# Reviewing a minibinder against Legionellales TsaE

The starting design is a 68-residue, three-helix minibinder that rests its first and third helices on a mostly helical face of TsaE, a tRNA threonylcarbamoyladenosine biosynthesis protein from Legionellales.

Target: MRIKGYVDSEVAMMQLGAALTTCVSAGDQVFLIGGLGAGKTTLVRGFLRALGHKGTVNSPTYAMVETYNLAPFVCHHFDGYRIQNASEWLDMGIDDYVTEQAVCMIEWPQSGEAVLPSPHLRISIVVPDTAVGREVIIESDNTELNGWEQLQTCLS

Starting design: GAERIAALRRAFQEARKSPDFDAEEARRELERLIEAFEEDEDEDDEDDRAVFEALASLFRRFIEERAQ

The predicted pose of the binder on its target:
Amino acid sequence: MRIKGYVDSEVAMMQLGAALTTCVSAGDQVFLIGGLGAGKTTLVRGFLRALGHKGTVNSPTYAMVETYNLAPFVCHHFDGYRIQNASEWLDMGIDDYVTEQAVCMIEWPQSGEAVLPSPHLRISIVVPDTAVGREVIIESDNTELNGWEQLQTCLS
Amino acid sequence: GAERIAALRRAFQEARKSPDFDAEEARRELERLIEAFEEDEDEDDEDDRAVFEALASLFRRFIEERAQ
């Protein structure tokens, strides 16, 4: 399954993140791919707020992972920007975070794809030539994913 | 805020899973959740409002589609 569309503001990106809760369940991994400032953390913020998180959400670039104990599942937010290879992903203990009770939201996953679990969703965020809004591509190997229609309503 | 958003998300997920879905009951629940959010006297958080509005819109659309 593949959805492509546009998100025209930071608010709309937050709203897409909130809508992800309709199709992400405990045990799932979400890969977030895009350059600096593309909106990956804004999307994570919307997701976490929809689960009831209070407070700020920043990418854990130096800490590499931030854990949010929320219902209905624990959410681990990763930033792989500073992680150079699969061995470093293993050294940080990625296997300890991937559980059936948790969701992993992974920014900058590219250096870890050999050892990271297969993602439930792969989300690519591209800054268009106009530098206004974002092109968003959402992919899943699951062709019968519940909640796709909700995601589509957040894209133009 | 956050408690109102989480309550809305839970209500929507329960409605999506319900074998005994009742559109009028769901609409009343959505209206109650919206009213509770609007009565929150804490300073408006633009992010919380954006997220709440997104979930409310999805829930309303779901209700309308299931009521057909």

On binder helix 1, Ile5 and Arg9 lie against target Ala50, Thr21 and Leu51, and Arg16 hydrogen-bonds to the backbone of target Thr22. On helix 3, Val51, Leu55 and Leu58 cover target Ala18, Ala19 and Ala50. Binder Asp45 and Asp48 form salt bridges with target Arg49. All structures here are predictions, and every outcome is computed from their interfaces, not measured.

## R9N/P19E/A54P/R61N

In the binder, Arg9 touches target Thr21 and Leu51, Ala54 target Gln15, and Arg61 target Thr153, while Pro19 has no steady partner. The design is a far poorer predicted binder than the start, which remains the baseline. No reliable placement emerges. Proline within helix 3 may distort it, though any of the substitutions could contribute.

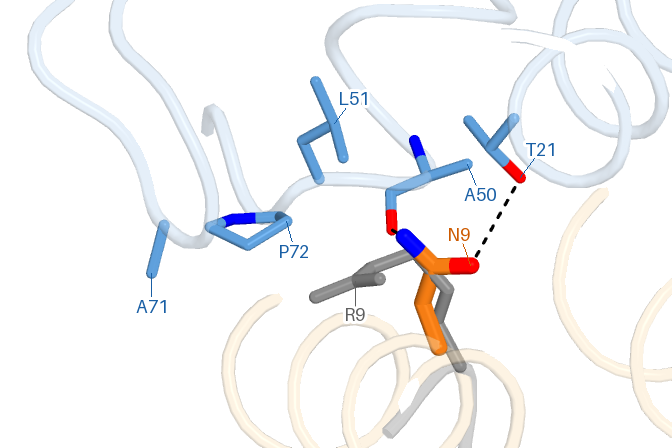
R9N, with the old side chain gray, the new one orange, and target residues including Thr21, Ala50 and Leu51 blue. Throughout, dashed lines are the polar contacts of just the one model drawn; the description keeps to bonds found in a majority of the models.

## R9P/A54V

Binder Arg9, on target Thr21 and Leu51, now becomes proline, and Ala54, on target Gln15, becomes valine. The pair is predicted to strengthen binding and enters the baseline. Pro9 keeps both partners and adds target Ala50, Val54 stays on Gln15, and binder Ala6 reaches target Leu51. Compact nonpolar side chains may fit this surface more closely, but neither substitution is isolated.

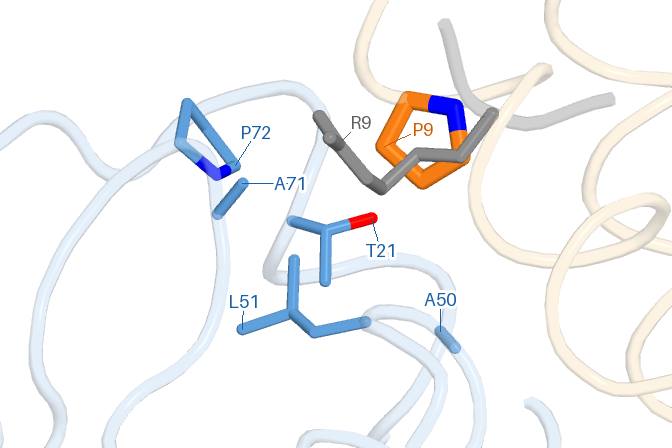
R9P beside target Thr21, Ala50 and Leu51.

## R16D/V54M/R61Q/E65Q

Binder Arg16 bonds to the target's Thr22 backbone and touches its Asn146. Val54 and Arg61 meet target Gln15 and Thr153, and Glu65 grazes target Gln150. The result is a poorer predicted binder. Asp16 and Gln65 hydrogen-bond to target Asn146 and Gln150, and Met54 reaches target Cys154. These gains may not repay the lost bonds from binder Arg16 and Gln13 to the target backbone.

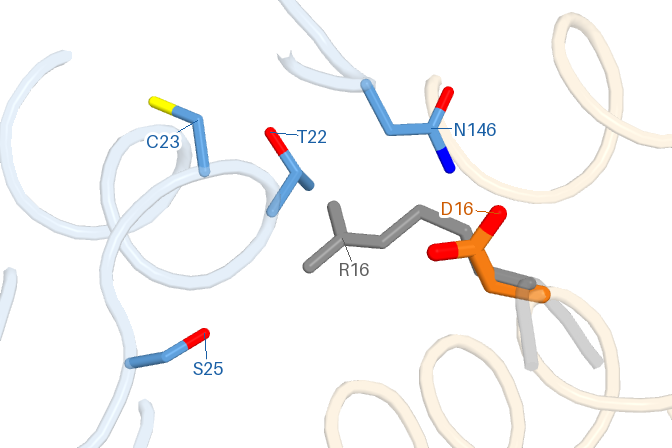
R16D near target Thr22 and Asn146.

## F12T/D47L

Binder Phe12 rests on target Thr22, and Asp47 on target Met14 and Arg49. Replacing both is predicted to destabilize the complex. Thr12 has no lasting contact, Leu47 trades Arg49 for target Val11, and binder Asp45 loses its salt bridge. Either the missing ring or the reduced negative charge near Arg49 could be responsible.

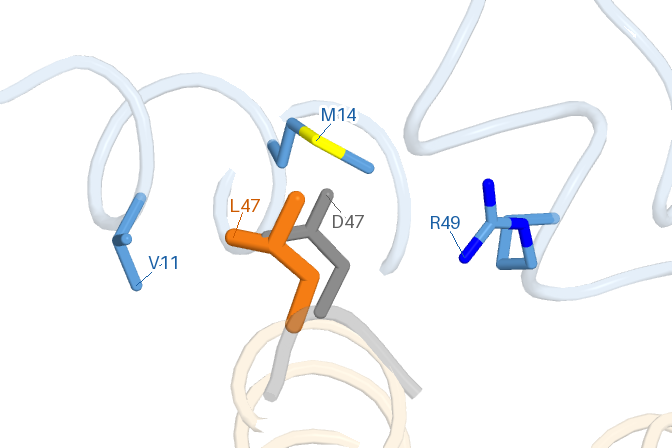
D47L with target Val11, Met14 and Arg49.

## A6K/L58F

Binder Ala6 touches target Leu51, while Leu58 sits among target Ala19, Thr22 and Gln150. Enlarging both is predicted to weaken binding. Lys6 adds target Gly52, and Phe58 adds target Leu151, Cys154 and a backbone hydrogen bond with Gln150. These extra contacts do not explain the decline.

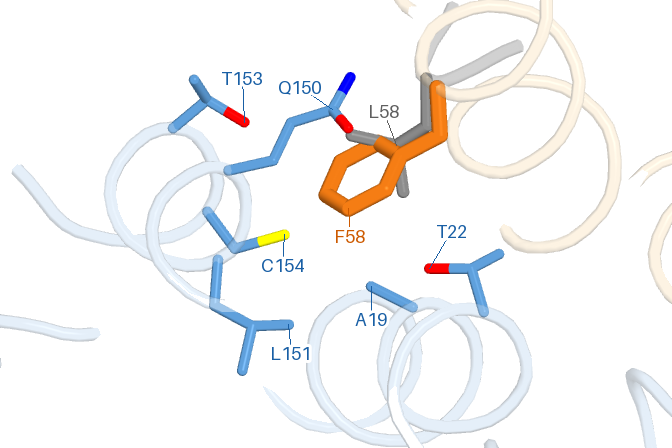
L58F among target Ala19, Thr22, Gln150, Leu151 and Cys154.

## L58M/F62L

Binder Leu58, in that same site, changes together with Phe62, which only brushes target Gln150. Predicted binding is essentially unchanged, and the baseline stays. Met58 keeps leucine's partners and Leu62 remains peripheral, while binder Gln13 and Glu65 gain hydrogen bonds without net benefit. A flexible aliphatic chain seems acceptable at position 58.

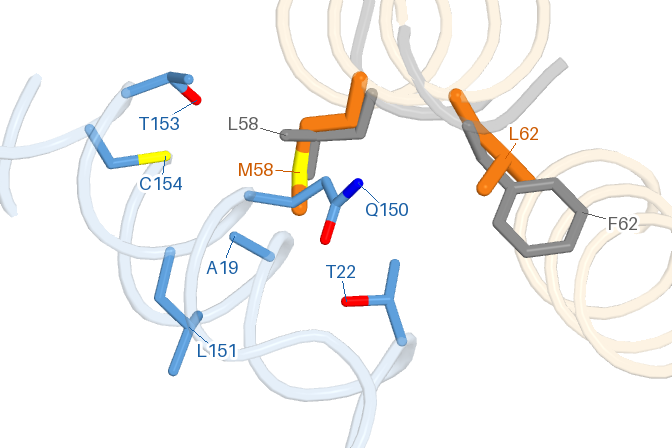
L58M/F62L near target Ala19, Thr22 and Gln150.

## I5V/Q13I/E31D/D48F

Binder Ile5 touches target Ala50, Gln13 bonds to the target's Thr21 backbone, and Asp48 pairs with target Arg49. Glu31, on helix 2, has no regular partner. This design is a better predicted binder and becomes the baseline.

Phe48 lies across target Arg49, Gly52 and Lys54, and binder Asp47 takes over the Arg49 salt bridge from Asp45 and Asp48. Val5 keeps target Ala50, Ile13 meets target Thr22, and binder Arg16 gains a bond to target Gln150. The ring plausibly covers the nonpolar stems of the basic side chains while its neighbour supplies the charge, though the credit belongs to the whole set.

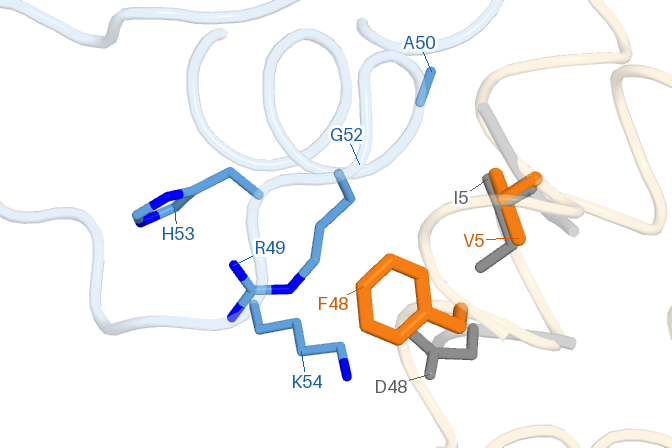
D48F and I5V with target Arg49, Ala50, Gly52 and Lys54.

## F48D/E65R

Binder Phe48, on target Arg49, Gly52 and Lys54, returns to aspartate, and the unengaged Glu65 becomes arginine. Together they are predicted to weaken binding. Salt bridges form from binder Asp48 and Asp45 to Arg49, and from Arg65 to target Glu149. Such pairs compete with water and may be worth less here than the ring's packing.

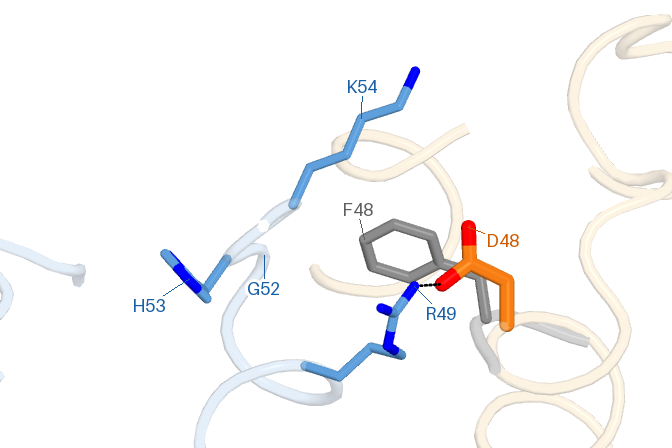
F48D beside target Arg49, Gly52 and Lys54.

## V5F/P9S

On binder helix 1, Val5 contacts target Ala50 and Pro9 contacts target Thr21. The substitutions are predicted to destabilize the complex severely. With no dependable bound arrangement, the cause is uncertain, but phenylalanine may be too bulky for a site that accepts valine and isoleucine.

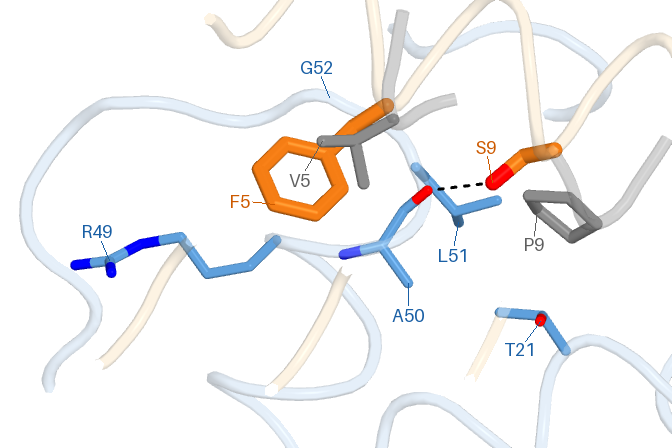
V5F/P9S near target Thr21, Ala50 and Leu51.

## F12L/V51M

Binder Phe12 spans target Thr22 and Gln150, and Val51 nestles against target Ala18, Arg49 and Ala50. A much poorer predicted binder results. Leu12 loses Gln150, while Met51 gains target Met14 and Gly46 but leaves Ala50. Binder Ile13, Asp47 and Phe48 also shed contacts, suggesting that the longer methionine, the absent ring or both disturb how the helices sit.

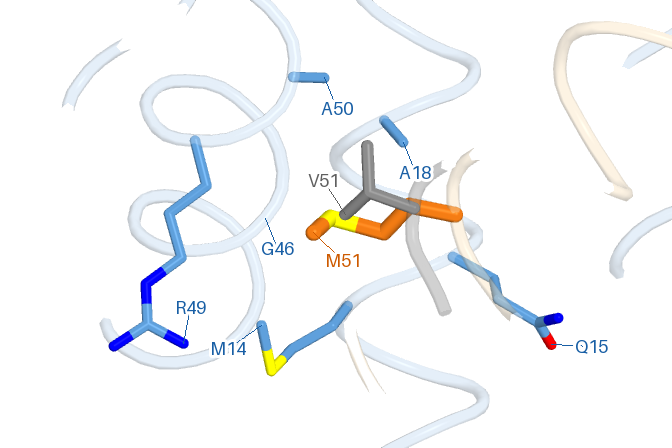
V51M among target Met14, Ala18, Gly46, Arg49 and Ala50.

## D42E/E43R

Asp42 and Glu43 occupy a binder loop, neither in steady contact with the target. Their replacement is predicted to stabilize the complex, and both substitutions join the baseline. Glu42 forms a salt bridge with target Lys54, while Arg43 stays unengaged. Glutamate's extra methylene probably supplies the reach, although an indirect effect of Arg43 is possible.

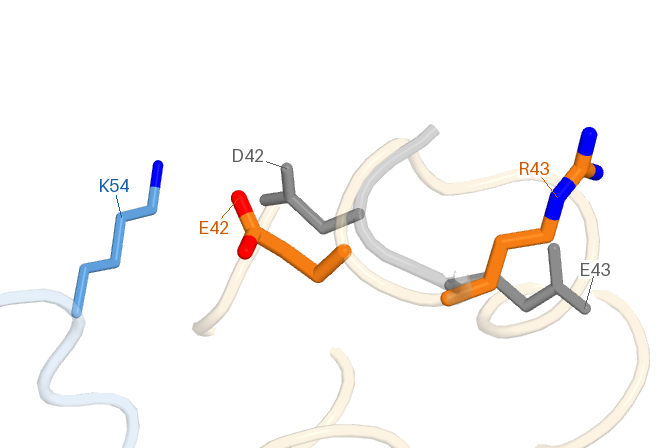
D42E/E43R with target Lys54.

## P9T/R61Y

Binder Pro9 lies on target Thr21, and Arg61 now only skims target Thr153. The design is about as good a predicted binder as the baseline, which is kept. Thr9 hydrogen-bonds to the target's Ala50 backbone, and Tyr61 finds no partner. Contacts lost by binder Ala6, Phe12 and Ile13 may offset the new ones.

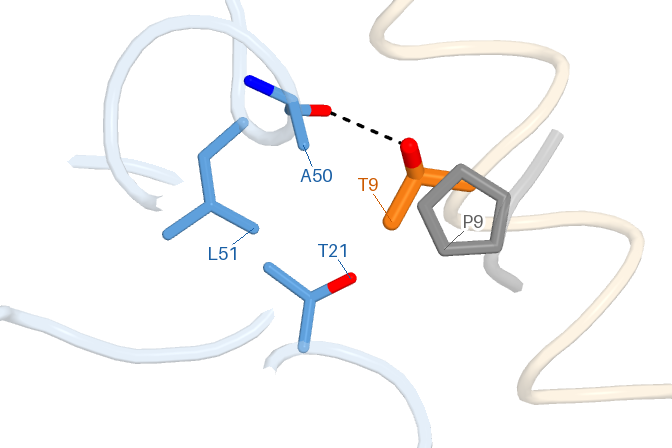
P9T beside target Thr21, Ala50 and Leu51.

## A6F/F12Q/I13L/V51L

Binder Ala6 touches target Leu51, Phe12 and Ile13 share target Thr22, and Val51 fits against target Ala18, Gly46, Arg49 and Ala50. This set is predicted to weaken binding greatly. The binder cannot be placed with confidence, so crowding at positions 6 and 51 and loss of the Phe12 ring remain only candidate causes.

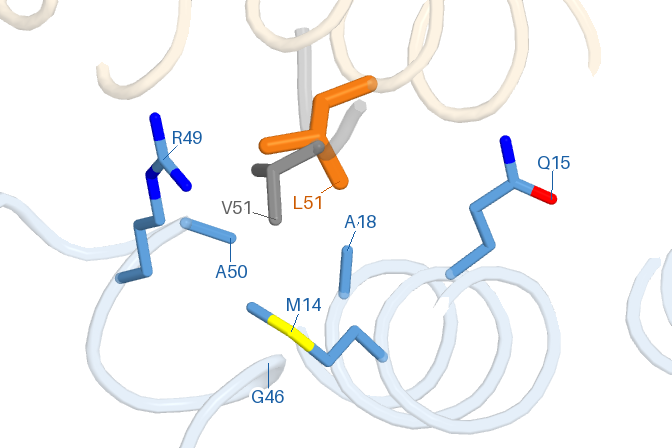
V51L among target Ala18, Gly46, Arg49 and Ala50.

## F48Q/V51F

Binder Phe48 covers target Arg49, Gly52 and Lys54, a helical turn from Val51 on target Ala18 and Gly46. Moving the ring between these positions gives a far poorer predicted binder, with no trustworthy placement. The target helices probably leave too little room for phenylalanine at 51, and glutamine may not replace the packing at 48.

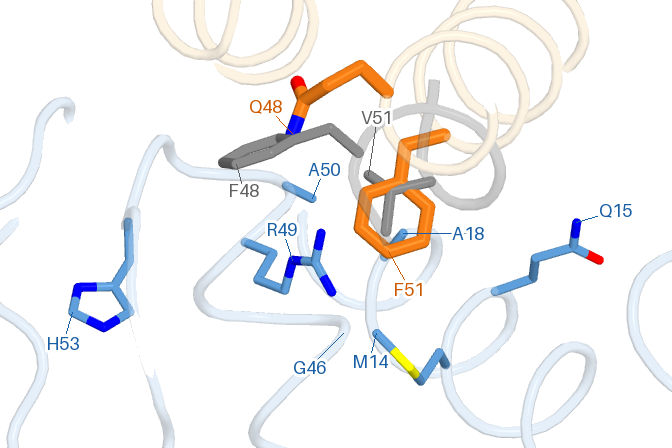
V51F and F48Q near target Ala18, Gly46, Arg49 and His53.

## A2Q/F12W/D47E/F48E

Binder Ala2 and Phe48 both touch target Gly52 and Lys54, Phe12 meets target Thr22 and Gln150, and Asp47 pairs with target Arg49. The combination is predicted to destabilize the complex sharply. Gln2 bonds to the Gly52 backbone, Trp12 keeps its partners, and Glu47 bridges target Arg45 and Arg49, but Glu48 scarcely reaches Lys54. Lost packing at 48, along with contacts dropped by binder Ile13, Arg16 and Leu58, may outweigh the polar gains.

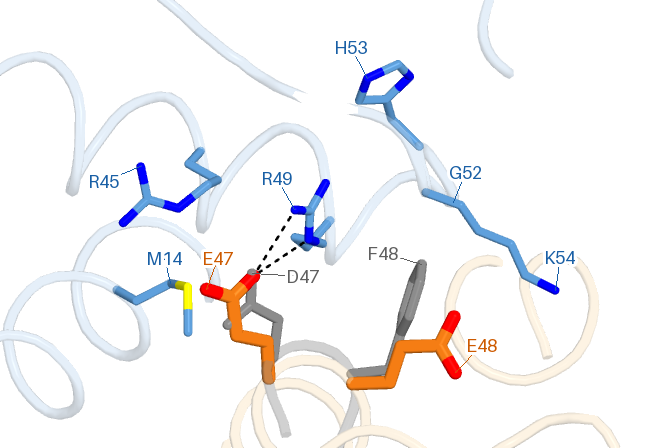
D47E/F48E with target Arg45, Arg49 and Lys54.

## A2V/E41F

Binder Ala2 sits against target Gly52 and Lys54, and loop residue Glu41 lightly touches the same lysine. The pair is predicted to weaken binding by a wide margin. Val2 keeps its partners and Phe41 has none, but the salt bridge from binder Glu42 to Lys54 disappears, and binder Ile13 and Arg16 lose contacts. Valine may shift helix 1, or phenylalanine may rearrange the loop.

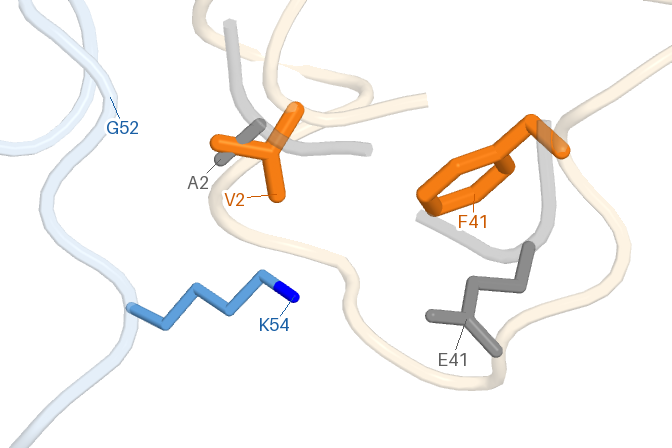
A2V/E41F near target Gly52 and Lys54.

## R9P/A54V/I5V/Q13I/E31D/D48F/D42E/E43R

The best design carries these substitutions and is a far better predicted binder than the start, with a confidently modelled interface.

Final design: GAERVAALPRAFIEARKSPDFDAEEARRELDRLIEAFEEDEERDDEDFRAVFEVLASLFRRFIEERAQ

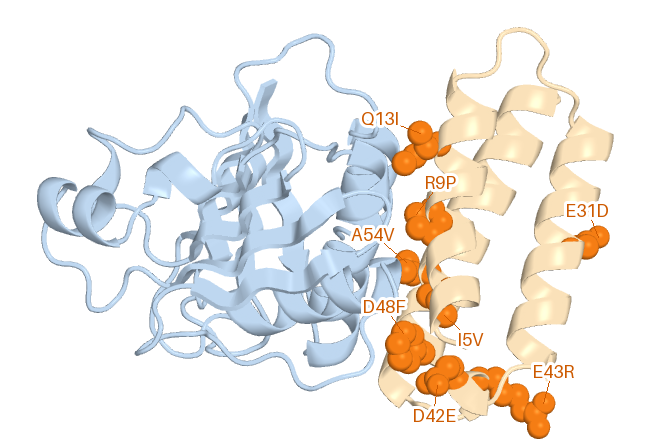
The final complex, with the target pale blue, the binder pale orange and side chains that differ from the start as orange spheres.

## What the target wants

The predictions favor compact nonpolar side chains against the target's Ala18, Ala19 and Ala50, supplied by binder Val5, Val51, Leu55 and Leu58, with methionine apparently tolerated at 58. Proline or threonine serves at binder position 9, and valine at 54. Phenylalanine is favored at 12, beside Ile13 on target Thr22, and at 48, over target Arg49, Gly52 and Lys54. The favored polar anchors are binder Arg16 at the target's Thr22 backbone, Asp47 at target Arg49, and Glu42 at target Lys54.

The predictions disfavor designs that enlarge binder Val51, Ala2 or Ala6, replace Phe12, make position 48 polar, put phenylalanine at 5, 41 or 58, or put proline at 54. Every design combines substitutions, so these preferences are inferences. Added hydrogen bonds and salt bridges look most useful when the existing packing stays intact.